The target is the Brassica serine/threonine-protein kinase BSK, possibly just one domain of it.

Target sequence: MNLCRRKNKSTDSFEEWMEEVKDIQEVRKHGDQAFLEQDFETAIHCYSQFIDSRRTVYPSVYARRSLCYLFCNQPDRALYDGMIAQEVFPDWPTAFYLQSVALYIQIKYDHLILLIL

Starting minibinder: MKSYMLVIKKVLVKILLKLLKARVSKVKSKNVAAKIEEIVKKLQKLEKKIEKVENGKGSKKKKKKTDKELIEVFWELLGLEYEDYKKDKKNQ

Predicted structure:
């Protein structure tokens, strides 16, 4: 009986899935490290790869990307990520905090640009 | 030195302080309330450090350390609240 070969073939999609999960977890970890090193553009890239590769919405990754967007002067995108995090987890105060910061910065940022001009 | 980064840090800390102080009065668990109070203390210290950097009194090394502390406090807050999120997902 060649059960070992059949078992290996029947687990090919599982092994591919496990390797894919392992690869994407490394991408998230790379984003986390970039975030701590204050390389927010790299962190955004990594978190975006994680988000695009997953079918499930992970609010904590959206929250981290939202803060990175704020530090990169992209409060519109930060607001969107905060809204997505809140949509999945409506009772999560952190999603509300991030949206509040993004909205406040949009007002301040527009005012600051007018002062420079 | 007007920097967009400095404005973001100040606003983030101010909003987090206001909202966490309001939340700590509503929390039933003494352990969670104590953790929120620790985060509030860290944010209050960070607010003062950020003001020193705004006035040009901080070194590049102190600025980098202050920014890292702010990120770590934010992650600490995420972890504190994420546990409740996981419970809600499992119960649905």
């Amino acid at each position: 009986m060649n059960l070992c070969r059949r078992k290996n073939k029947s687990t090919d999609s599982f092994e591919e899935w496990m390797e894919e999960v392992k690869d994407i977890q490394e991408v998230r970890k790379h984003g986390d490290q970039a975030f701590l090193e204050q390389d927010f553009e790299t962190a955004i890239h990594c978190y975006s790869q994680f988000i695009d590769s997953r079918r499930t919405v992970y609010p904590s990754v959206y929250a981290r990307r939202s803060l990175c967007y704020l530090f990169c002067n992209q409060p519109d995108r930060a607001l969107y990520d905060g809204m997505i995090a809140q949509e999945v987890f409506p009772d999560w105060p952190t999603a509300f905090y991030l949206q509040s910061v993004a909205l406040y910065i949009q007002i301040k940022y527009d005012h600051l640009i007018l002062l420079i001009l | 030195m007007k920097s967009y980064m400095l404005v973001i840090k100040k606003v983030l800390v101010k909003i987090l302080l206001k909202l966490l102080k309001a939340r700590v009065s509503k929390v039933k668990s003494k352990n969670v309330a104590a953790k929120i109070e620790e985060i509030v203390k860290k944010l209050q210290k960070l607010e003062k450090k950020i003001e020193k950097v705004e006035n040009g009194k901080g070194s590049k090394k102190k600025k980098k350390k202050t920014d890292k502390e702010l990120i770590e406090v934010f992650w600490e807050l995420l972890g504190l609240e994420y546990e409740d999120y996981k419970k809600d997902k499992k119960n649905q």

Every structure and binding outcome here is a computer prediction, not a measurement.

What happens when the binder takes two swaps, L to V at position 19 and Y to V at position 85, where L19 rests on target F96 and Y97, and Y85 on target F89? Predicted binding is about the same, so the starting design remains the baseline. V19 only grazes Y97, while V85 touches F89 and W92. Both smaller side chains seem tolerable, though opposing effects could cancel.

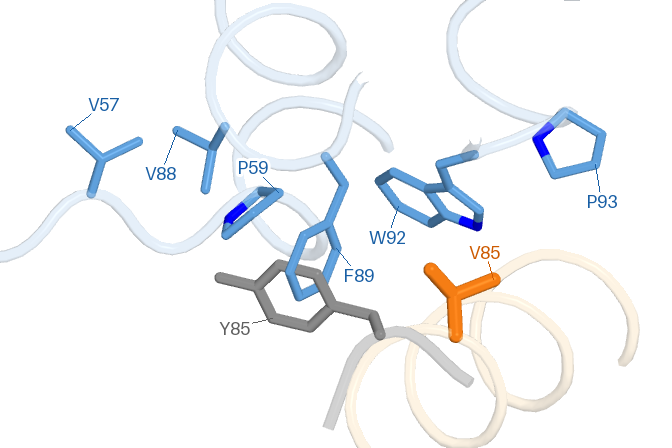
Y to V at position 85 near target F89 and W92, with the old side chain gray, the new one orange and target residues blue. Throughout, dashed lines are the polar contacts of just the one model drawn; the text counts only contacts that most of the models share.

Binder M5, in the first helix, lies against target F40 and F71. How does M to A at position 5 fare? Predicted affinity hardly moves, and M5 stays. Alanine makes no steady contact, but binder K9 now reaches F71, perhaps compensating.

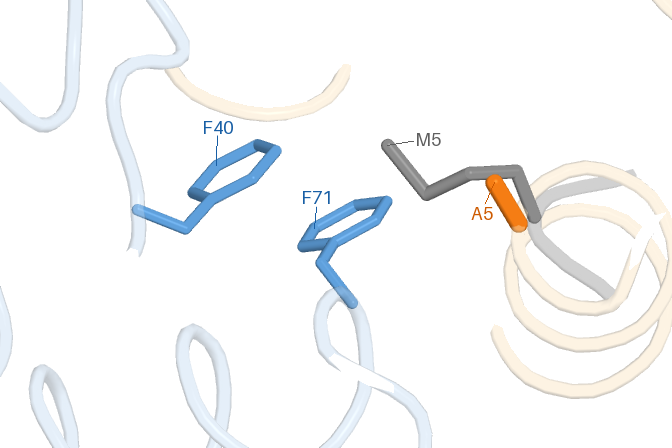
M to A at position 5, with target F40 and F71.

In the binder's third helix, L78 touches target W92 and T94. What does L to F at position 78 do? The predicted effect is neutral, and the swap is dropped. The ring meets target R64, L67 and T94, suggesting room for either hydrophobic side chain.

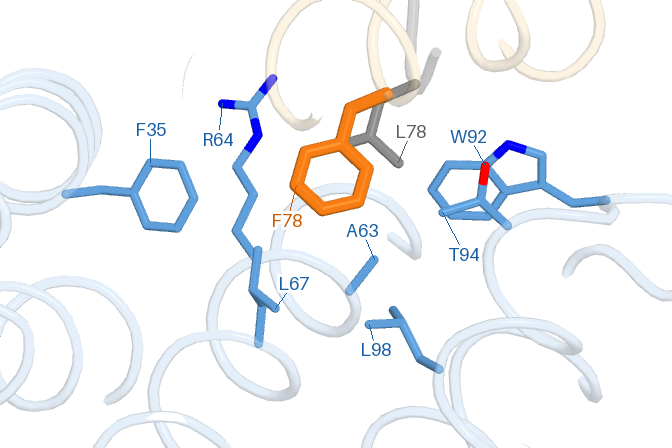
L to F at position 78, with target R64, L67, W92 and T94.

Binder Y4 hydrogen-bonds to target N73 and the backbone of L70, and touches N73, I105 and Y109. What follows from Y to T at position 4? The modelled interaction is essentially unchanged, as is the baseline. Threonine retains only a contact with N73, so the tyrosine's many contacts appear dispensable.

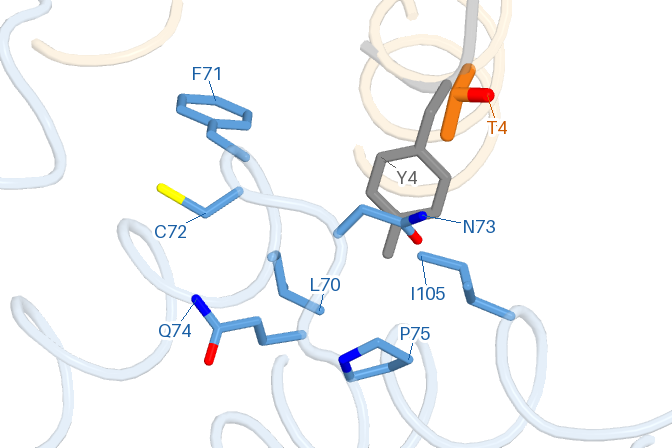
Y to T at position 4, with target L70, N73 and I105.

This round pairs L to I at position 12 with G to D at position 79. Binder L12 touches target L67, and G79 has no steady partner, so what changes? Predicted affinity is higher, and both swaps enter the baseline. I12 sits against target F71, and D79 forms a salt bridge with target R64. Either the altered packing or the charge pairing could be responsible.

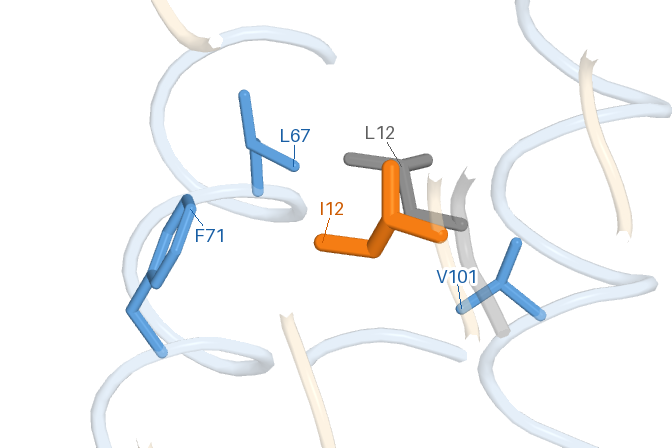
L to I at position 12, with target L67, F71 and V101.

Binder K64 hydrogen-bonds through its backbone to target Q38, while L78 now lies against target A63, W92 and T94. What about K to N at position 64 together with L to R at position 78? Predicted binding is far weaker, and both are discarded. The model finds no reliable placement for the binder. A positive charge in a largely hydrophobic site near target R64 is a plausible cause, but the two swaps cannot be separated.

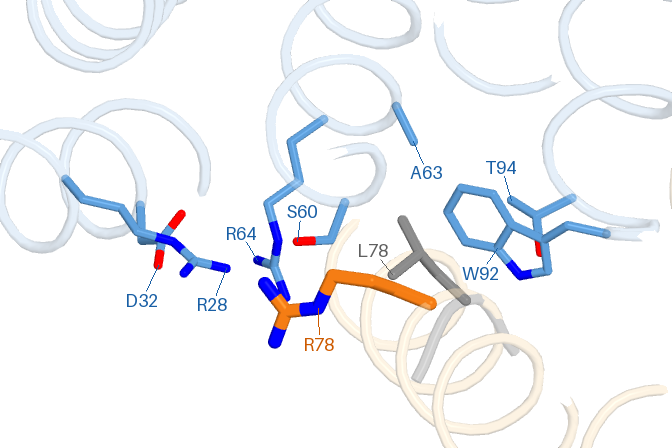
L to R at position 78, overlaid on the earlier pose, with target A63, R64, W92 and T94.

With binder D79 salt-bridged to target R64, what is the effect of D to Y at position 79? The modelled interaction gets weaker, so D79 stays. Tyrosine still hydrogen-bonds to R64 but is uncharged, which suggests that the negative charge matters.

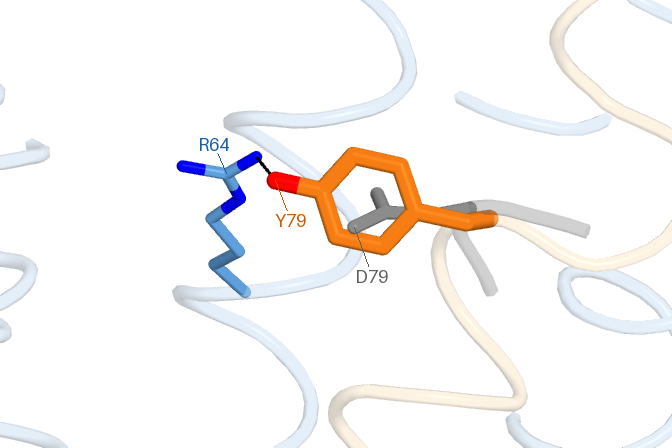
D to Y at position 79, with target R64.

Binder L16 leans on target Y97. How does L to F at position 16 turn out? The swap is predicted to boost binding and joins the baseline. F16 touches target V101 as well as Y97, so the larger ring probably fills this hydrophobic patch more fully.

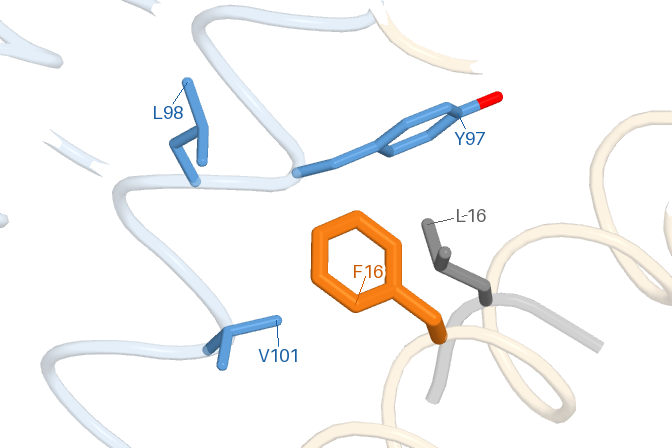
L to F at position 16, with target Y97, L98 and V101.

Further along that helix, binder R23 now rests on target Y97. What does R to D at position 23 bring? Predicted affinity holds steady, and R23 is kept. Aspartate touches Y97 and hydrogen-bonds to it, so a positive charge seems unnecessary here.

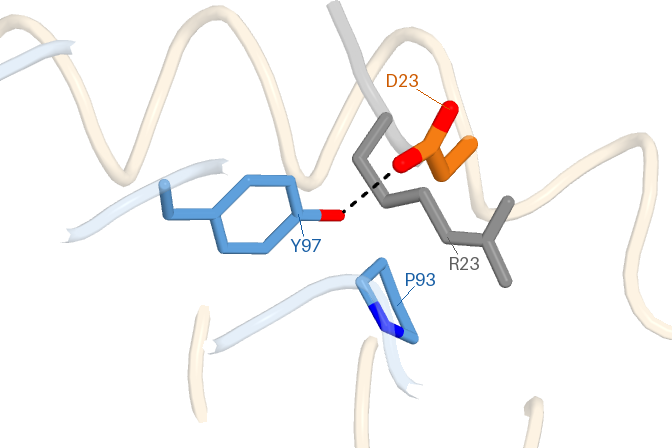
R to D at position 23, with target P93 and Y97.

And what of R to S at position 23, replacing the same arginine against target Y97? Predicted binding is much the same, leaving the baseline in place. Serine scarcely reaches Y97, implying that this contact contributes little.

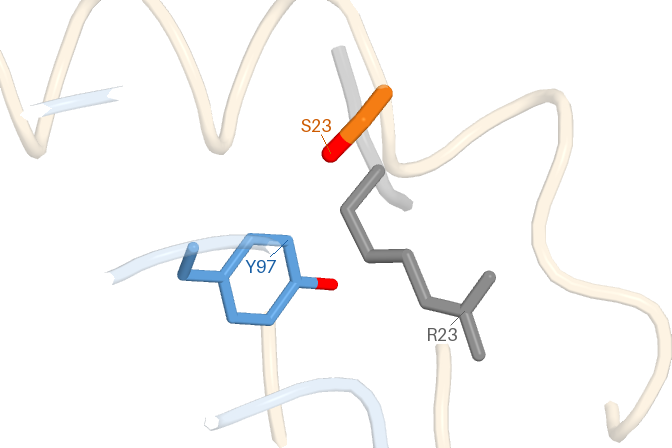
R to S at position 23 beside target Y97, with the old binder overlaid on the new pose.

Binder K68 touches target L36. Where does K to V at position 68 lead? The modelled interaction is no stronger or weaker to speak of, and K68 remains. The shorter valine only brushes L36, so the lysine's contact is probably a minor one.

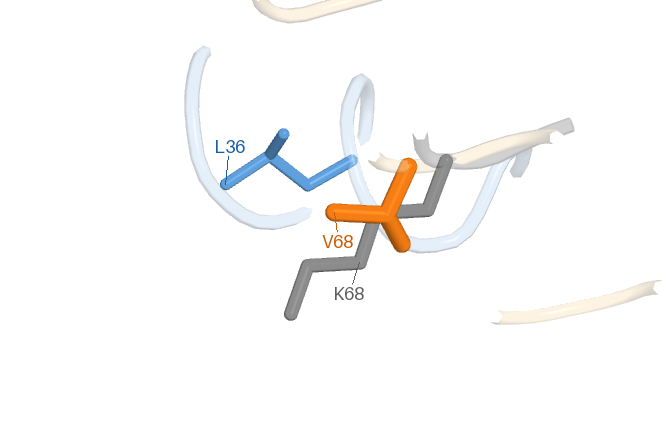
K to V at position 68, with target L36.

Binder Y82 spreads across target P59, S60, F89 and W92. What comes of Y to A at position 82? The predicted effect is negligible, and the baseline keeps Y82. Alanine touches W92 alone, so the aromatic ring appears optional.

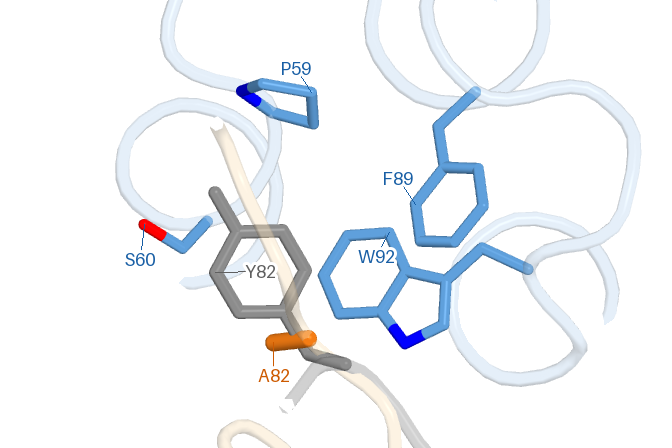
Y to A at position 82, with target P59, S60, F89 and W92.

Binder I12 now nestles against target L70 and F71. How does the design respond to I to N at position 12? Predicted affinity is much lower, and the swap is rejected. No dependable docking arrangement emerges. Leucine and isoleucine both suit this oily surface, whereas asparagine would probably bury a polar amide without hydrogen-bond partners.

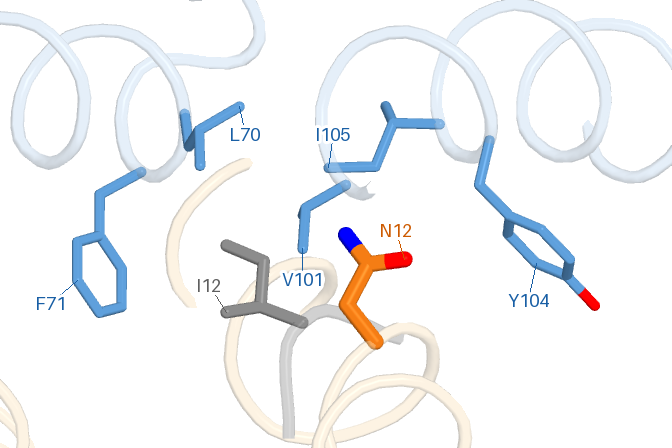
I to N at position 12, overlaid on the earlier pose, with target L70, F71 and V101.

Returning to binder R23 and its contact with target Y97, what does R to V at position 23 do? The predicted effect is strongly negative, so arginine stays. Valine hardly touches Y97, but serine lost that contact too without penalty, so the contacts do not explain the drop. The position may prefer polar side chains, as all three tolerated residues are polar.

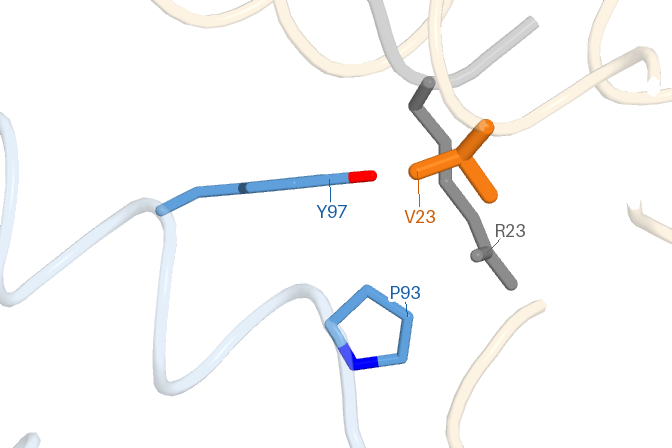
R to V at position 23, with target P93 and Y97.

What if the round tries Y to G at position 82, replacing the binder ring that covers target P59, S60, F89 and W92? Predicted binding is weaker, and Y82 is retained. Glycine only skims F89 and W92. Since alanine was tolerated, the likely cost is a floppier helix or the loss of the remaining packing on W92.

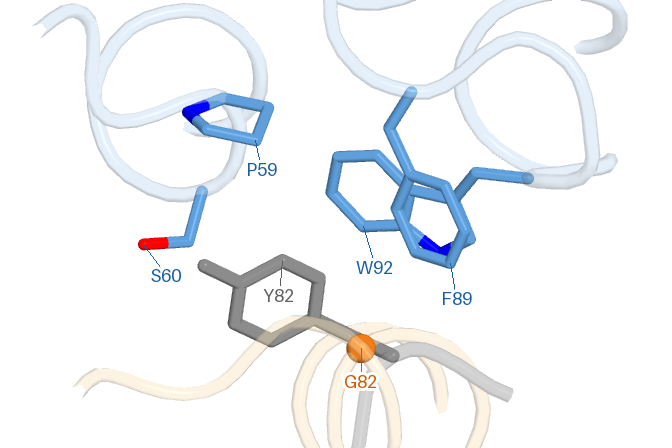
Y to G at position 82, with target P59, S60, F89 and W92.

Binder F16 lies against target Y97 and V101. What results from F to G at position 16? The swap is predicted to diminish binding sharply and is not carried forward. G16 makes only a glancing contact with Y97. The order of phenylalanine, then leucine, then glycine suggests that this site rewards hydrophobic bulk.

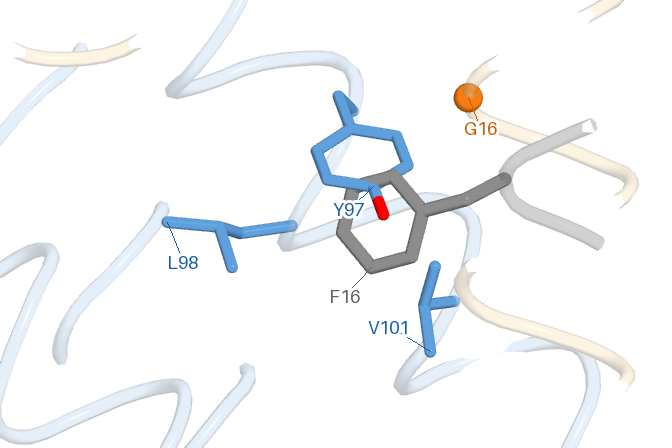
F to G at position 16, with target Y97, L98 and V101.

One helical turn away, binder L19 now touches only target Y97. How does L to G at position 19 play out? The modelled interaction gets stronger, and G19 becomes part of the baseline. Its backbone hydrogen-bonds to Y97, and elsewhere binder V7 gains a contact with target K108. Removing the side chain may let Y97 approach the backbone, which the valine tried earlier would still obstruct.

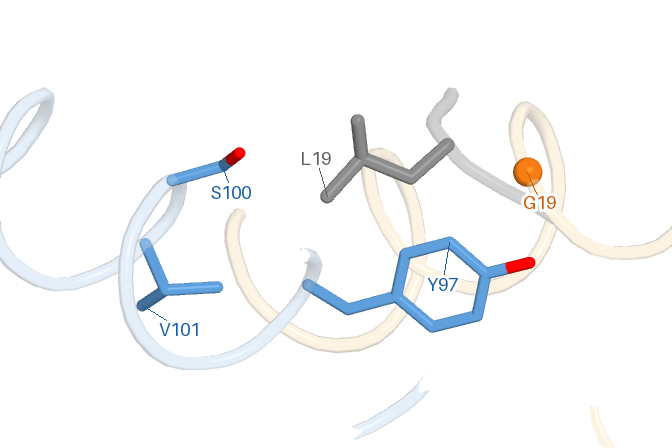
L to G at position 19, with target Y97, S100 and V101.

Binder K9 only just reaches target F71. What is the result of K to R at position 9? Predicted affinity is lower, so lysine stays. R9 settles against F71, but binder I8 and I12 both lose contact with that ring. Arginine may be displacing more useful hydrophobic packing.

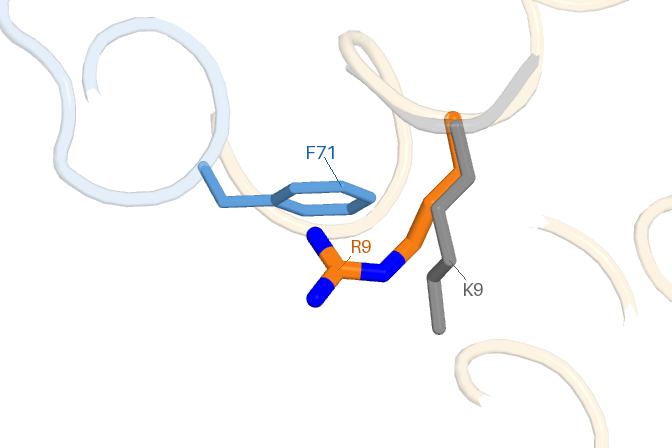
K to R at position 9, with target F71.

The best design overall carries L to I at position 12, L to F at position 16, L to G at position 19 and G to D at position 79. Its predicted binding is far stronger than that of the starting design, and its interface is modelled with confidence.

Final minibinder: MKSYMLVIKKVIVKIFLKGLKARVSKVKSKNVAAKIEEIVKKLQKLEKKIEKVENGKGSKKKKKKTDKELIEVFWELLDLEYEDYKKDKKNQ

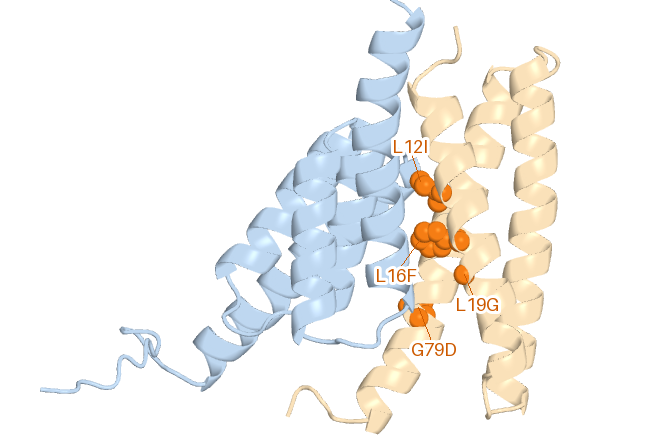
The final complex, with the target pale blue, the binder pale orange and side chains that differ from the start as orange spheres.

The predictions favor two binder helices covering a mostly hydrophobic target surface. On the first helix, position 12 needs an aliphatic side chain against target L67, F71 and V101, and position 16 does best with a large hydrophobic ring near target Y97 and L98. Glycine is favored at position 19, leaving its backbone available to Y97.

On the third helix, the predictions favor an acidic residue at position 79 facing target R64, and accept leucine or phenylalanine at position 78. Binder I8, V11, I15, I71, F74 and W75 also line the modelled interface, though none was swapped. Positions 4, 5 and 68 accept smaller side chains, as does position 82 down to alanine, and position 23 accepts several polar ones.

The predictions argue against asparagine at binder position 12, glycine at 16 or 82, valine at 23, tyrosine at 79, arginine at 9, and the combination of asparagine at 64 with arginine at 78.